Mutating a nanobody against a primosome component

The target is a primosome component from Magnetobacterium: MDDLERLAWEMPPVYHRVFYWLRQNMTREEKLVPVNRGVGVWLTSCMLLTSYDTIARGVSYYERGIEHVPSKKTIGSVLSWLQRNGVINYVSNSSGTTITVHVSDTVET

The starting nanobody, numbered sequentially like the target, is: EVQLVESGGGLVQAGGSLRLSCAASGFTVSSYTMYWYRQAPGKEREWVAAITIYGRTRYADSVKGRFTISRDNSKNTVYLQMNSLKPEDTAVYYCNVNIETEDGRSEAYWGQGTQVTVSS

Backbone model:
């Protein structure tokens, strides 16, 4: 049984949208990501370097012509919840927010 | 000061078992989700297992059914029971916790690692 599949039904909708966005935007291989003048961060697979603002805009949606963008506070709550549930690890510092996604592609058995 | 100290690694033949320990200080293990990672020579570090603050466990597909993460709150220690070991499990195993600071950031803490070598 896939723990992620069951956990997805426990998530509020915005949490689910953030998790999906993280999976779409995480690395598939090791790479160096520049963060500032001559400074880079090495990412391994299933990681991303981002910011709360970038996540919020990435999961925004339109309803009746109005854009709905989650607050940075909401994004922080989502990341904390995902971390507490063992779905991600994240680190926030002056270089940004580095997230490791704990992917399991387990099929139903 | 947050510290994590892994132990219990060693040399074992394929099919064998080992139990790793992660002794924690500077925080209470039951208050945070705890992780095991591993890094094999020439490979990137990969996630192995997690135990949540609620006691739910999660595992990478490559170890599911063979490894069991647990904790003993009275000893402030997390364990990884590794059964049916394979040569591909050969790696340095790391204990990890990420702790949220009061300013809303999250910081990673790692142990020094313990070597597990599985001979064929």
């Amino acid at each position: 049984m896939d723990d992620l599949e069951r956990l997805a039904w426990e998530m509020p909708p915005v949490y689910h949208r953030v998790f999906y966005w993280l999976r779409q935007n995480m690395t598939r291989e090791e790479k160096l990501v520049p963060v500032n003048r001559g400074v880079g961060v090495w990412l391994t697979s299933c990681m991303l370097l981002t910011s709360y603002d970038t996540i919020a805009r990435g999961v925004s949606y339109y309803e009746r012509g109005i854009e709905h963008v989650p607050s940075k506070k909401t994004i922080g709550s989502v990341l904390s919840w995902l971390q507490r549930n063992g779905v991600i690890n994240y680190v926030s510092n002056s270089s940004g927010t580095t997230i490791t996604v704990h992917v399991s592609d387990t099929v139903e058995t | 000061e947050v510290q994590l100290v892994e132990s219990g690694g060693g040399l074992v033949q394929a099919g064998g078992s080992l139990r790793l320990s992660c002794a924690a200080s500077g925080f209470t293990v039951s208050s945070y989700t705890m992780y095991w990672y591993r890094q094999a020579p020439g490979k990137e570090r990969e996630w192995v297992a997690a135990i949540t603050i609620y006691g739910r466990t999660r595992y990478a597909d490559s170890v599911k059914g063979r490894f069991t993460i647990s904790r003993d709150n009275s000893k402030n220690t997390v364990y990884l029971q590794m059964n049916s070991l394979k040569p591909e499990d050969t790696a340095v195993y790391y204990c990890n916790v990420n702790i949220e600071t009061e300013d809303g950031r999250s910081e990673a803490y790692w142990g020094q690692g313990t070597q597990v070598t599985v001979s064929s």

Nothing here has been measured; every structure and every effect on binding comes from a predictive model.

1. Is T57V+Y59L predicted to make the binder–target association less stable? Result: No, stability is about the same. In the binder's CDR2, Thr57 and Tyr59 only graze target Asp3 and Ser104, and their replacements make no lasting contact, so there is probably little to lose. The starting design remains the template.

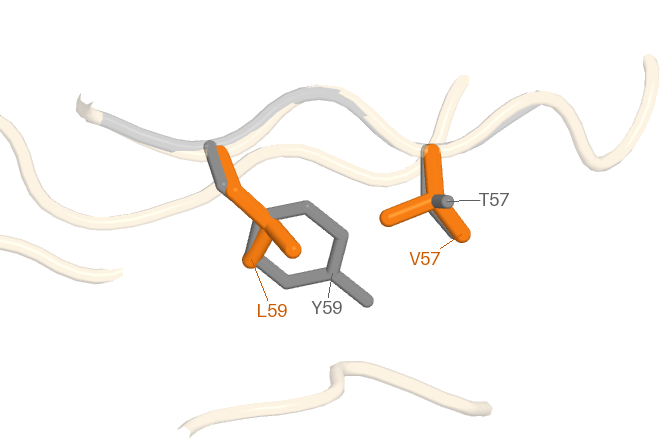
T57V+Y59L, with no target residue near enough to draw; close-ups show old side chains in gray, new ones in orange and target residues in blue. In every panel, a dashed line is a polar contact in that particular model; some don't hold up in repeat predictions, and the text doesn't count them.

2. Is R105Y+S106H expected to weaken or strengthen binding? Result: It weakens it, and the template stays. In CDR3, Arg105 lies against target Ser92 and Asn93, while Ser106 hydrogen-bonds to the backbone of target Tyr90 and Ser92. The model cannot place the mutant reliably; two rings may crowd this close approach to the target's strand.

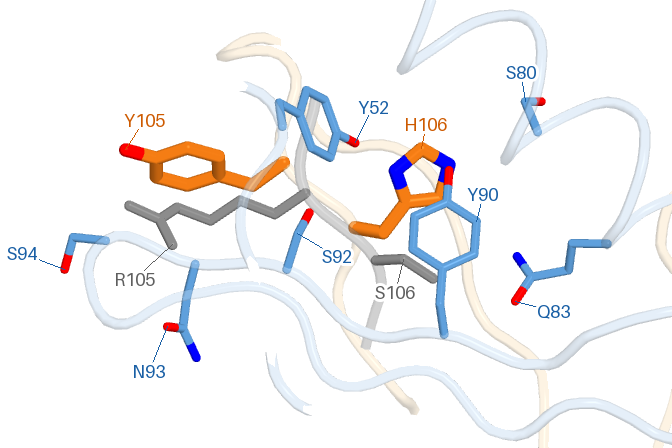
R105Y+S106H beside target Tyr90, Ser92 and Asn93.

3. Does Y32N+Y59R render the binder less effective in the model? Result: No, more effective, and this mutant becomes the template. Neither tyrosine nor asparagine at CDR1 position 32 holds a contact, and Arg59 brushes target Ser104 just as tyrosine does. The contacts leave the gain unexplained.

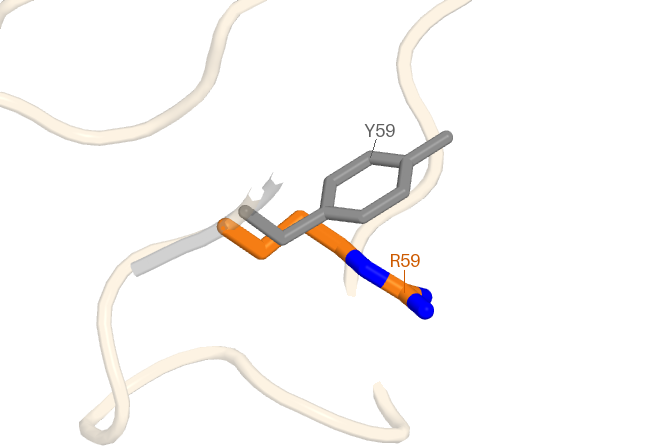
Y59R, with no target residue close enough to show.

4. Suppose we keep only mutants predicted to bind better. Does N96Y+E100S qualify? Result: It doesn't; predicted binding drops sharply. The template's CDR3 hydrogen-bonds through Asn96 to target Asn89 and through Glu100 to target Ser80. The mutant has no dependable pose. Tyrosine may be too bulky for the first bond, or serine too short for the second.

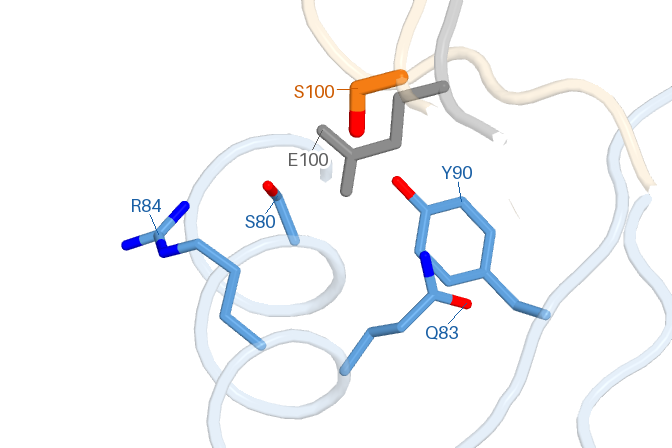
E100S near target Ser80, Gln83 and Tyr90.

5. Does Y35R+S106R make the modelled association less stable? Result: Yes, much less, so the template stands. Tyr35 in CDR1 hydrogen-bonds to target Asn89 and the backbone of Gln83 and Ile88, while binder Ser106 hugs the target's strand. No trustworthy pose emerges with the arginines, and either long, charged side chain could be responsible.

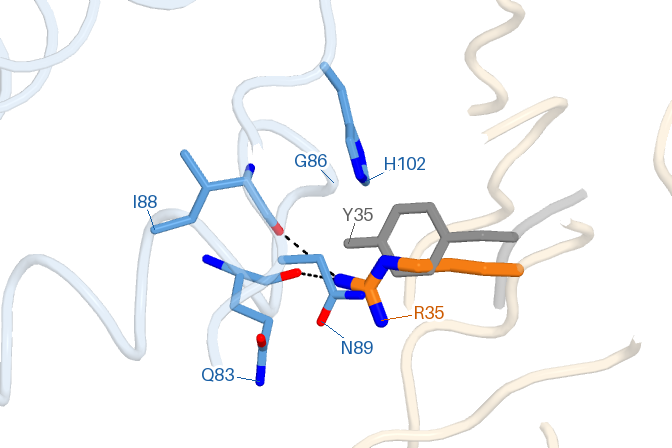
Y35R among target Gln83, Ile88, Asn89 and His102.

6. Does Y35K+R105G weaken or strengthen predicted binding? Result: It strengthens it, giving a new template. Lys35 gives up the tyrosine's bonds to the target backbone, but still hydrogen-bonds to target Asn89 and rests against His102. Binder position 105 makes only glancing contacts before and after. Flexible lysine may fit more easily, or glycine may relax CDR3; this pair cannot tell us which.

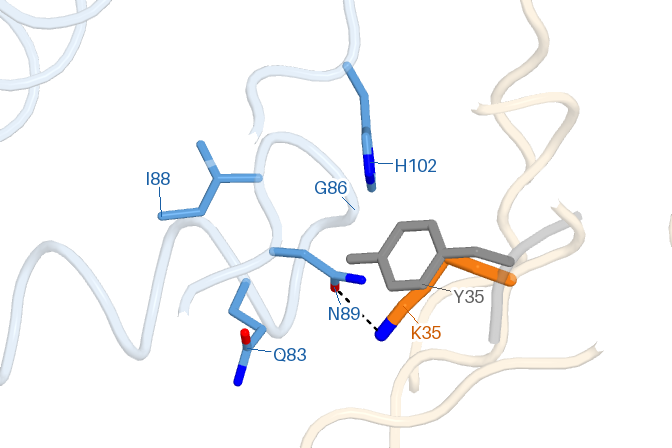
Y35K with target Gln83, Asn89 and His102.

7. Is T33I+A108R expected to render the binder less effective? Result: Yes, far less, and both mutations are dropped. Thr33 in CDR1 hydrogen-bonds to the backbone of target Gln83 and Arg84, which isoleucine, lacking a hydroxyl, cannot do. Ala108 in CDR3 skims target Val91, where arginine might not fit. The mutant's placement is uncertain, so both explanations are inferences.

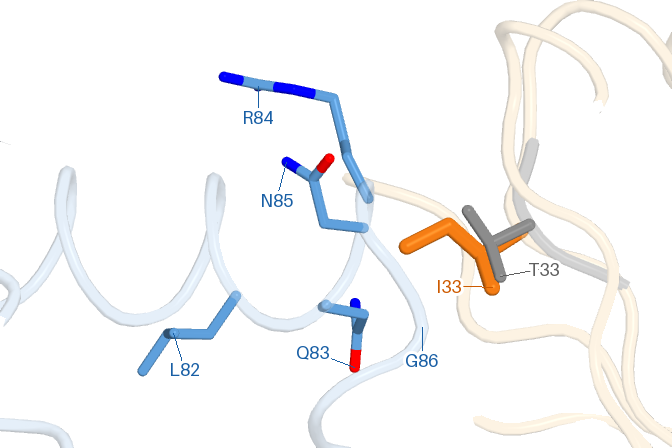
T33I, laid onto the template's pose, beside target Gln83 and Arg84.

8. If a place in the design requires better predicted binding, does K35Y+R59N earn one? Result: It doesn't; binding goes down. Restored Tyr35 regains its bonds to the backbone of target Gln83 and Ile88 but lacks the lysine's bond to Asn89. Asn59 drifts out of contact, and binder Ser106 loses its bond to target Gln83. Extra backbone bonds apparently do not guarantee a better design.

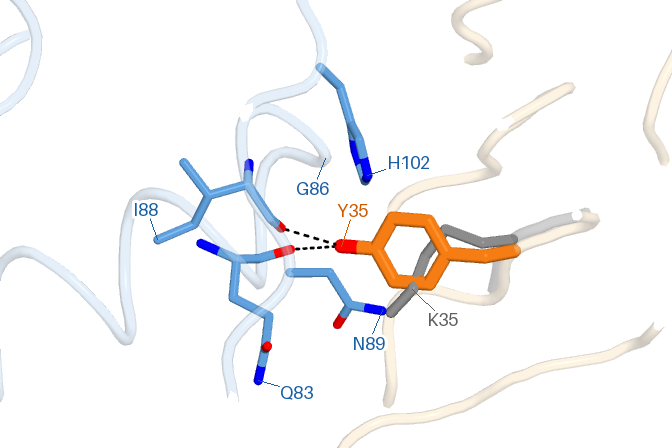
K35Y amid target Gln83, Ile88, Asn89 and His102.

9. Is the association predicted to be less stable with R56S+R58L? Result: Yes, and the template is retained. In CDR2, Arg56 forms a salt bridge with target Glu10, and Arg58 hydrogen-bonds to target Ser104 and the backbone of Gly86 and His102. Ser56 merely grazes the target's tail, and Leu58 lies against target Leu4, Gly86 and Val107. Greasy contact seems a poor substitute for these polar bonds.

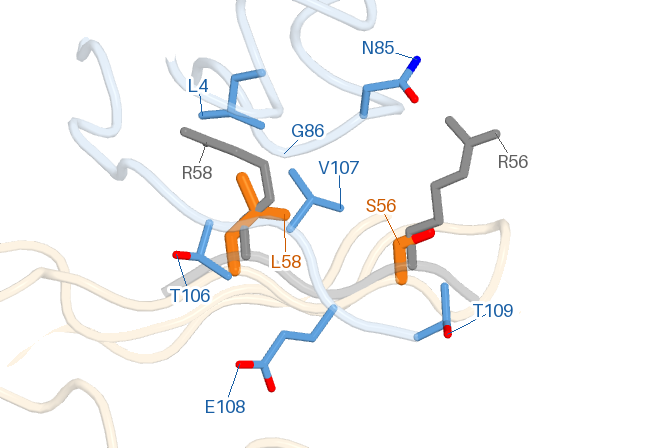
R56S+R58L near target Leu4, Gly86 and Val107.

10. Should we expect T52N+R59Y to weaken or strengthen binding? Result: It weakens it in the model, so neither mutation is kept. Asn52 in CDR2 sits against target Asn85 as threonine does, and Tyr59 even gains a backbone hydrogen bond to target Ser104. These contacts do not account for the decline.

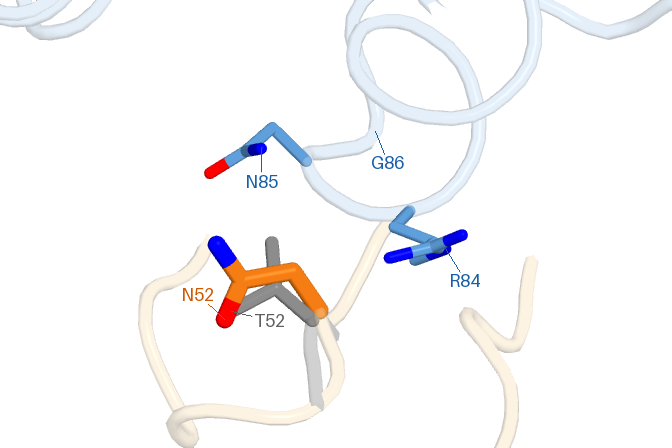
T52N next to target Arg84, Asn85 and Gly86.

11. Does T33S+S106T leave the binder less effective, as computed? Result: Yes, and the template holds. Both mutations preserve a hydroxyl, yet Ser33 loses its packing and backbone bond with target Arg84, and binder Thr106 keeps hold of the strand but loses the bond to target Gln83. Despite new contacts elsewhere, one methyl group removed or added seems to matter.

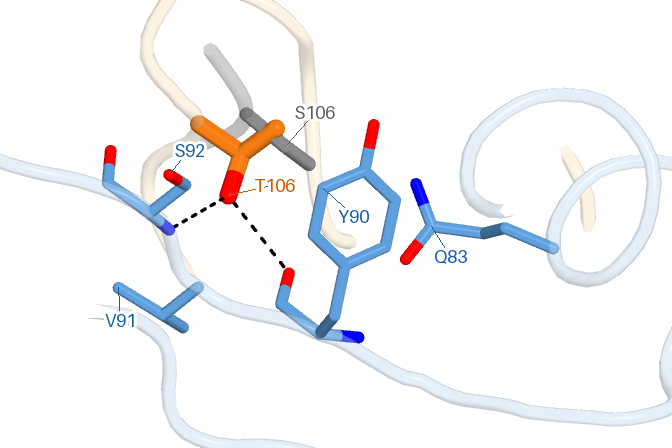
S106T alongside target Gln83, Tyr90 and Ser92.

12. Only a predicted gain in binding will do. Does I53W+N96L qualify? Result: It doesn't; predicted binding falls steeply. Trp53 in CDR2 leans on target Arg84 as isoleucine does, but Leu96 cannot form the asparagine's hydrogen bond to target Asn89. That loss is a plausible cause, though the tryptophan's bulk may contribute.

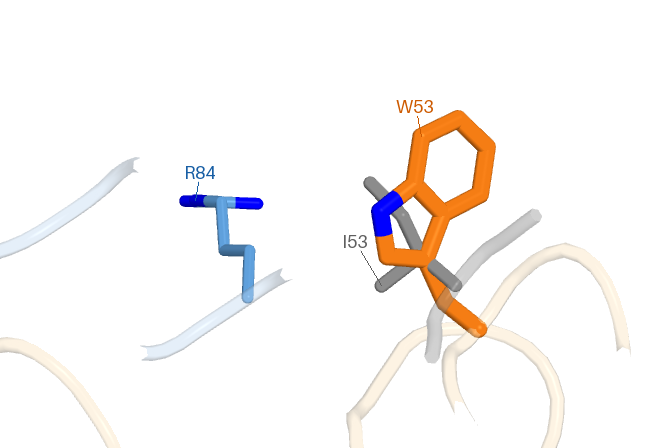
I53W against target Arg84.

13. Does N98K+S106A destabilize the predicted association? Result: Yes, severely, and the template is unchanged. Asn98 in CDR3 hydrogen-bonds to target Gln83, Asn89 and Tyr90, and binder Ser106 also bonds to Gln83 and Tyr90. The model finds no convincing pose for the mutant. A longer lysine and a missing hydroxyl probably disrupt this compact network.

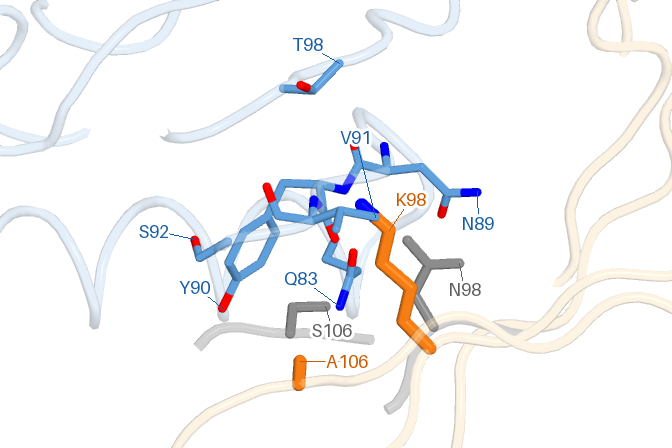
N98K+S106A, laid onto the template's pose, with target Gln83, Asn89, Tyr90 and Ser92.

14. Does R56I+R58W weaken or strengthen modelled binding? Result: It weakens it, and both arginines stay. Ile56 has no steady partner in place of target Glu10. Trp58 covers target Leu4 and Gly86 and bonds to the Asn85 backbone, but loses the arginine's bonds to Gly86, His102 and Ser104. As with leucine, packing seems not to replace arginine's several hydrogen-bond donors.

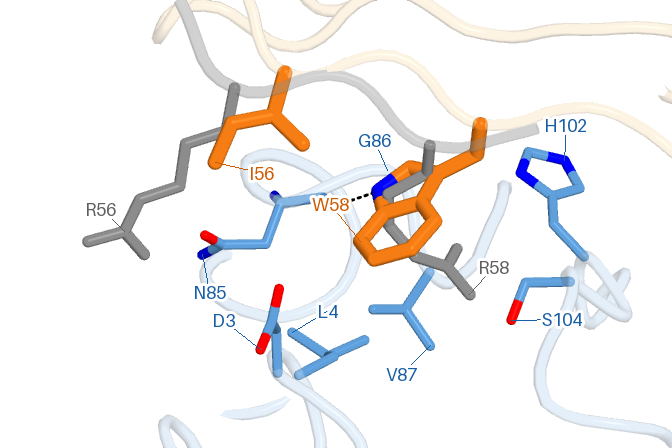
R56I+R58W near target Leu4, Asn85, Gly86 and His102.

15. Is the binder predicted to be less effective with T52N+E100D? Result: Yes, so we keep the template. Asn52 again rests on target Asn85. The shorter Asp100 still hydrogen-bonds to target Ser80 but no longer packs against it, and binder Arg56 loses its salt bridge. Reach may matter at position 100, although Asn52 appears in both this setback and mutant 10.

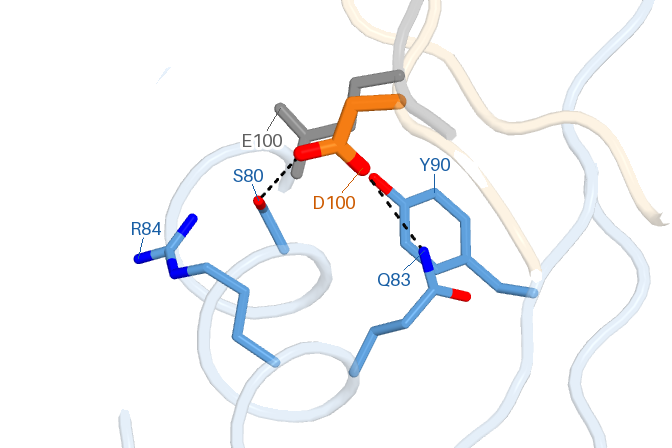
E100D by target Ser80, Gln83 and Tyr90.

16. With improved predicted binding as the bar, does E100I+G104W qualify? Result: It doesn't; binding goes far down, and the model cannot settle on a pose. Isoleucine cannot supply Glu100's hydrogen bond to target Ser80. Gly104, also in CDR3, bonds through its backbone to target Tyr52, an approach that tryptophan may obstruct.

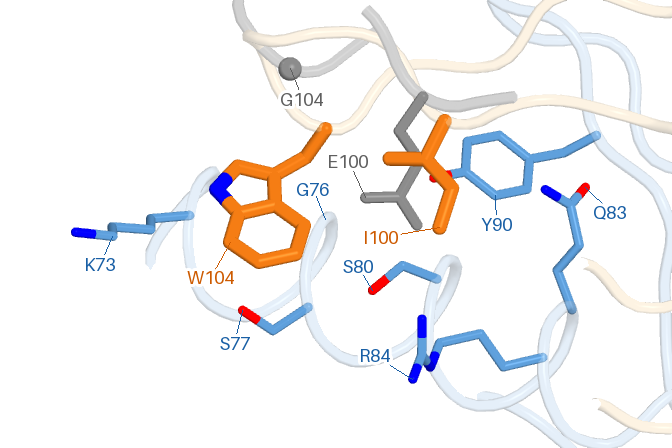
E100I+G104W near target Ser80, Gln83 and Tyr90.

17. Does I53P+T101D make the computed association less stable? Result: No, it becomes more stable, and the mutant is the new template. Pro53 keeps isoleucine's contact with target Arg84, and CDR3 position 101 has no steady partner either way. Binder Arg56 trades its salt bridge for packing on target Leu7, Arg58 gains contact with target Val87, and Arg59 forms a backbone bond to target Ser104. Proline may steady CDR2, but its effect is not isolated.

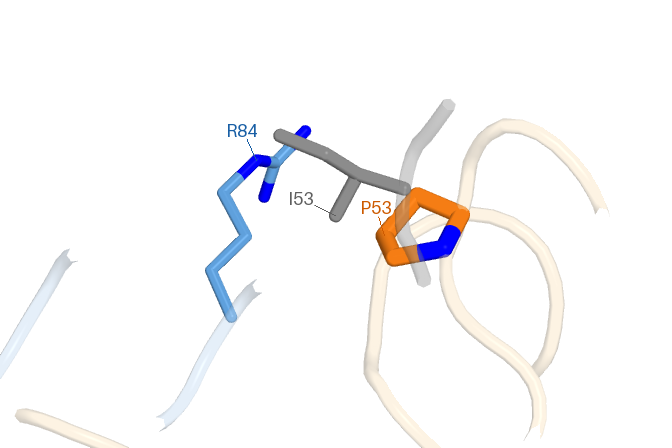
I53P against target Arg84.

The best design carries Y32N+Y35K+I53P+Y59R+T101D+R105G, has a confidently modelled interface and is predicted to bind far better than the start: EVQLVESGGGLVQAGGSLRLSCAASGFTVSSNTMKWYRQAPGKEREWVAAITPYGRTRRADSVKGRFTISRDNSKNTVYLQMNSLKPEDTAVYYCNVNIEDEDGGSEAYWGQGTQVTVSS

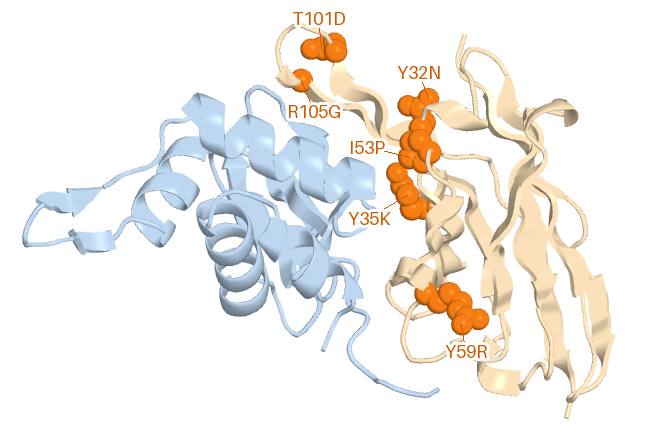
The final complex, with the target in pale blue, the binder in pale orange and the side chains changed from the start as orange spheres.

What, then, does this target want? The predictions favor precisely sized polar side chains along its stretch from Ser80 to Ser92. On the binder, that means Thr33 against the backbone of target Arg84, the amides of Asn96 and Asn98 at target Asn89, Glu100 reaching target Ser80 and Gln83, and a small Ser106 beside target Tyr90 and Ser92. Lys35 meets target Asn89 and His102, while Arg58 donates hydrogen bonds to the backbone of target Gly86 and His102. Framework residues Tyr37, Glu44, Trp47 and Asp61 also carry the interface, but are never varied.

The favored design also keeps Thr52 and Arg56, although the latter's salt bridge appears dispensable, and has compact Pro53 against target Arg84 and glycines at 104 and 105. The predictions argue against swapping the polar anchors for hydrophobic residues, shortening them, or adding bulk where CDR3 meets the target. Because every mutation comes with a partner, these preferences are inferences from pairs.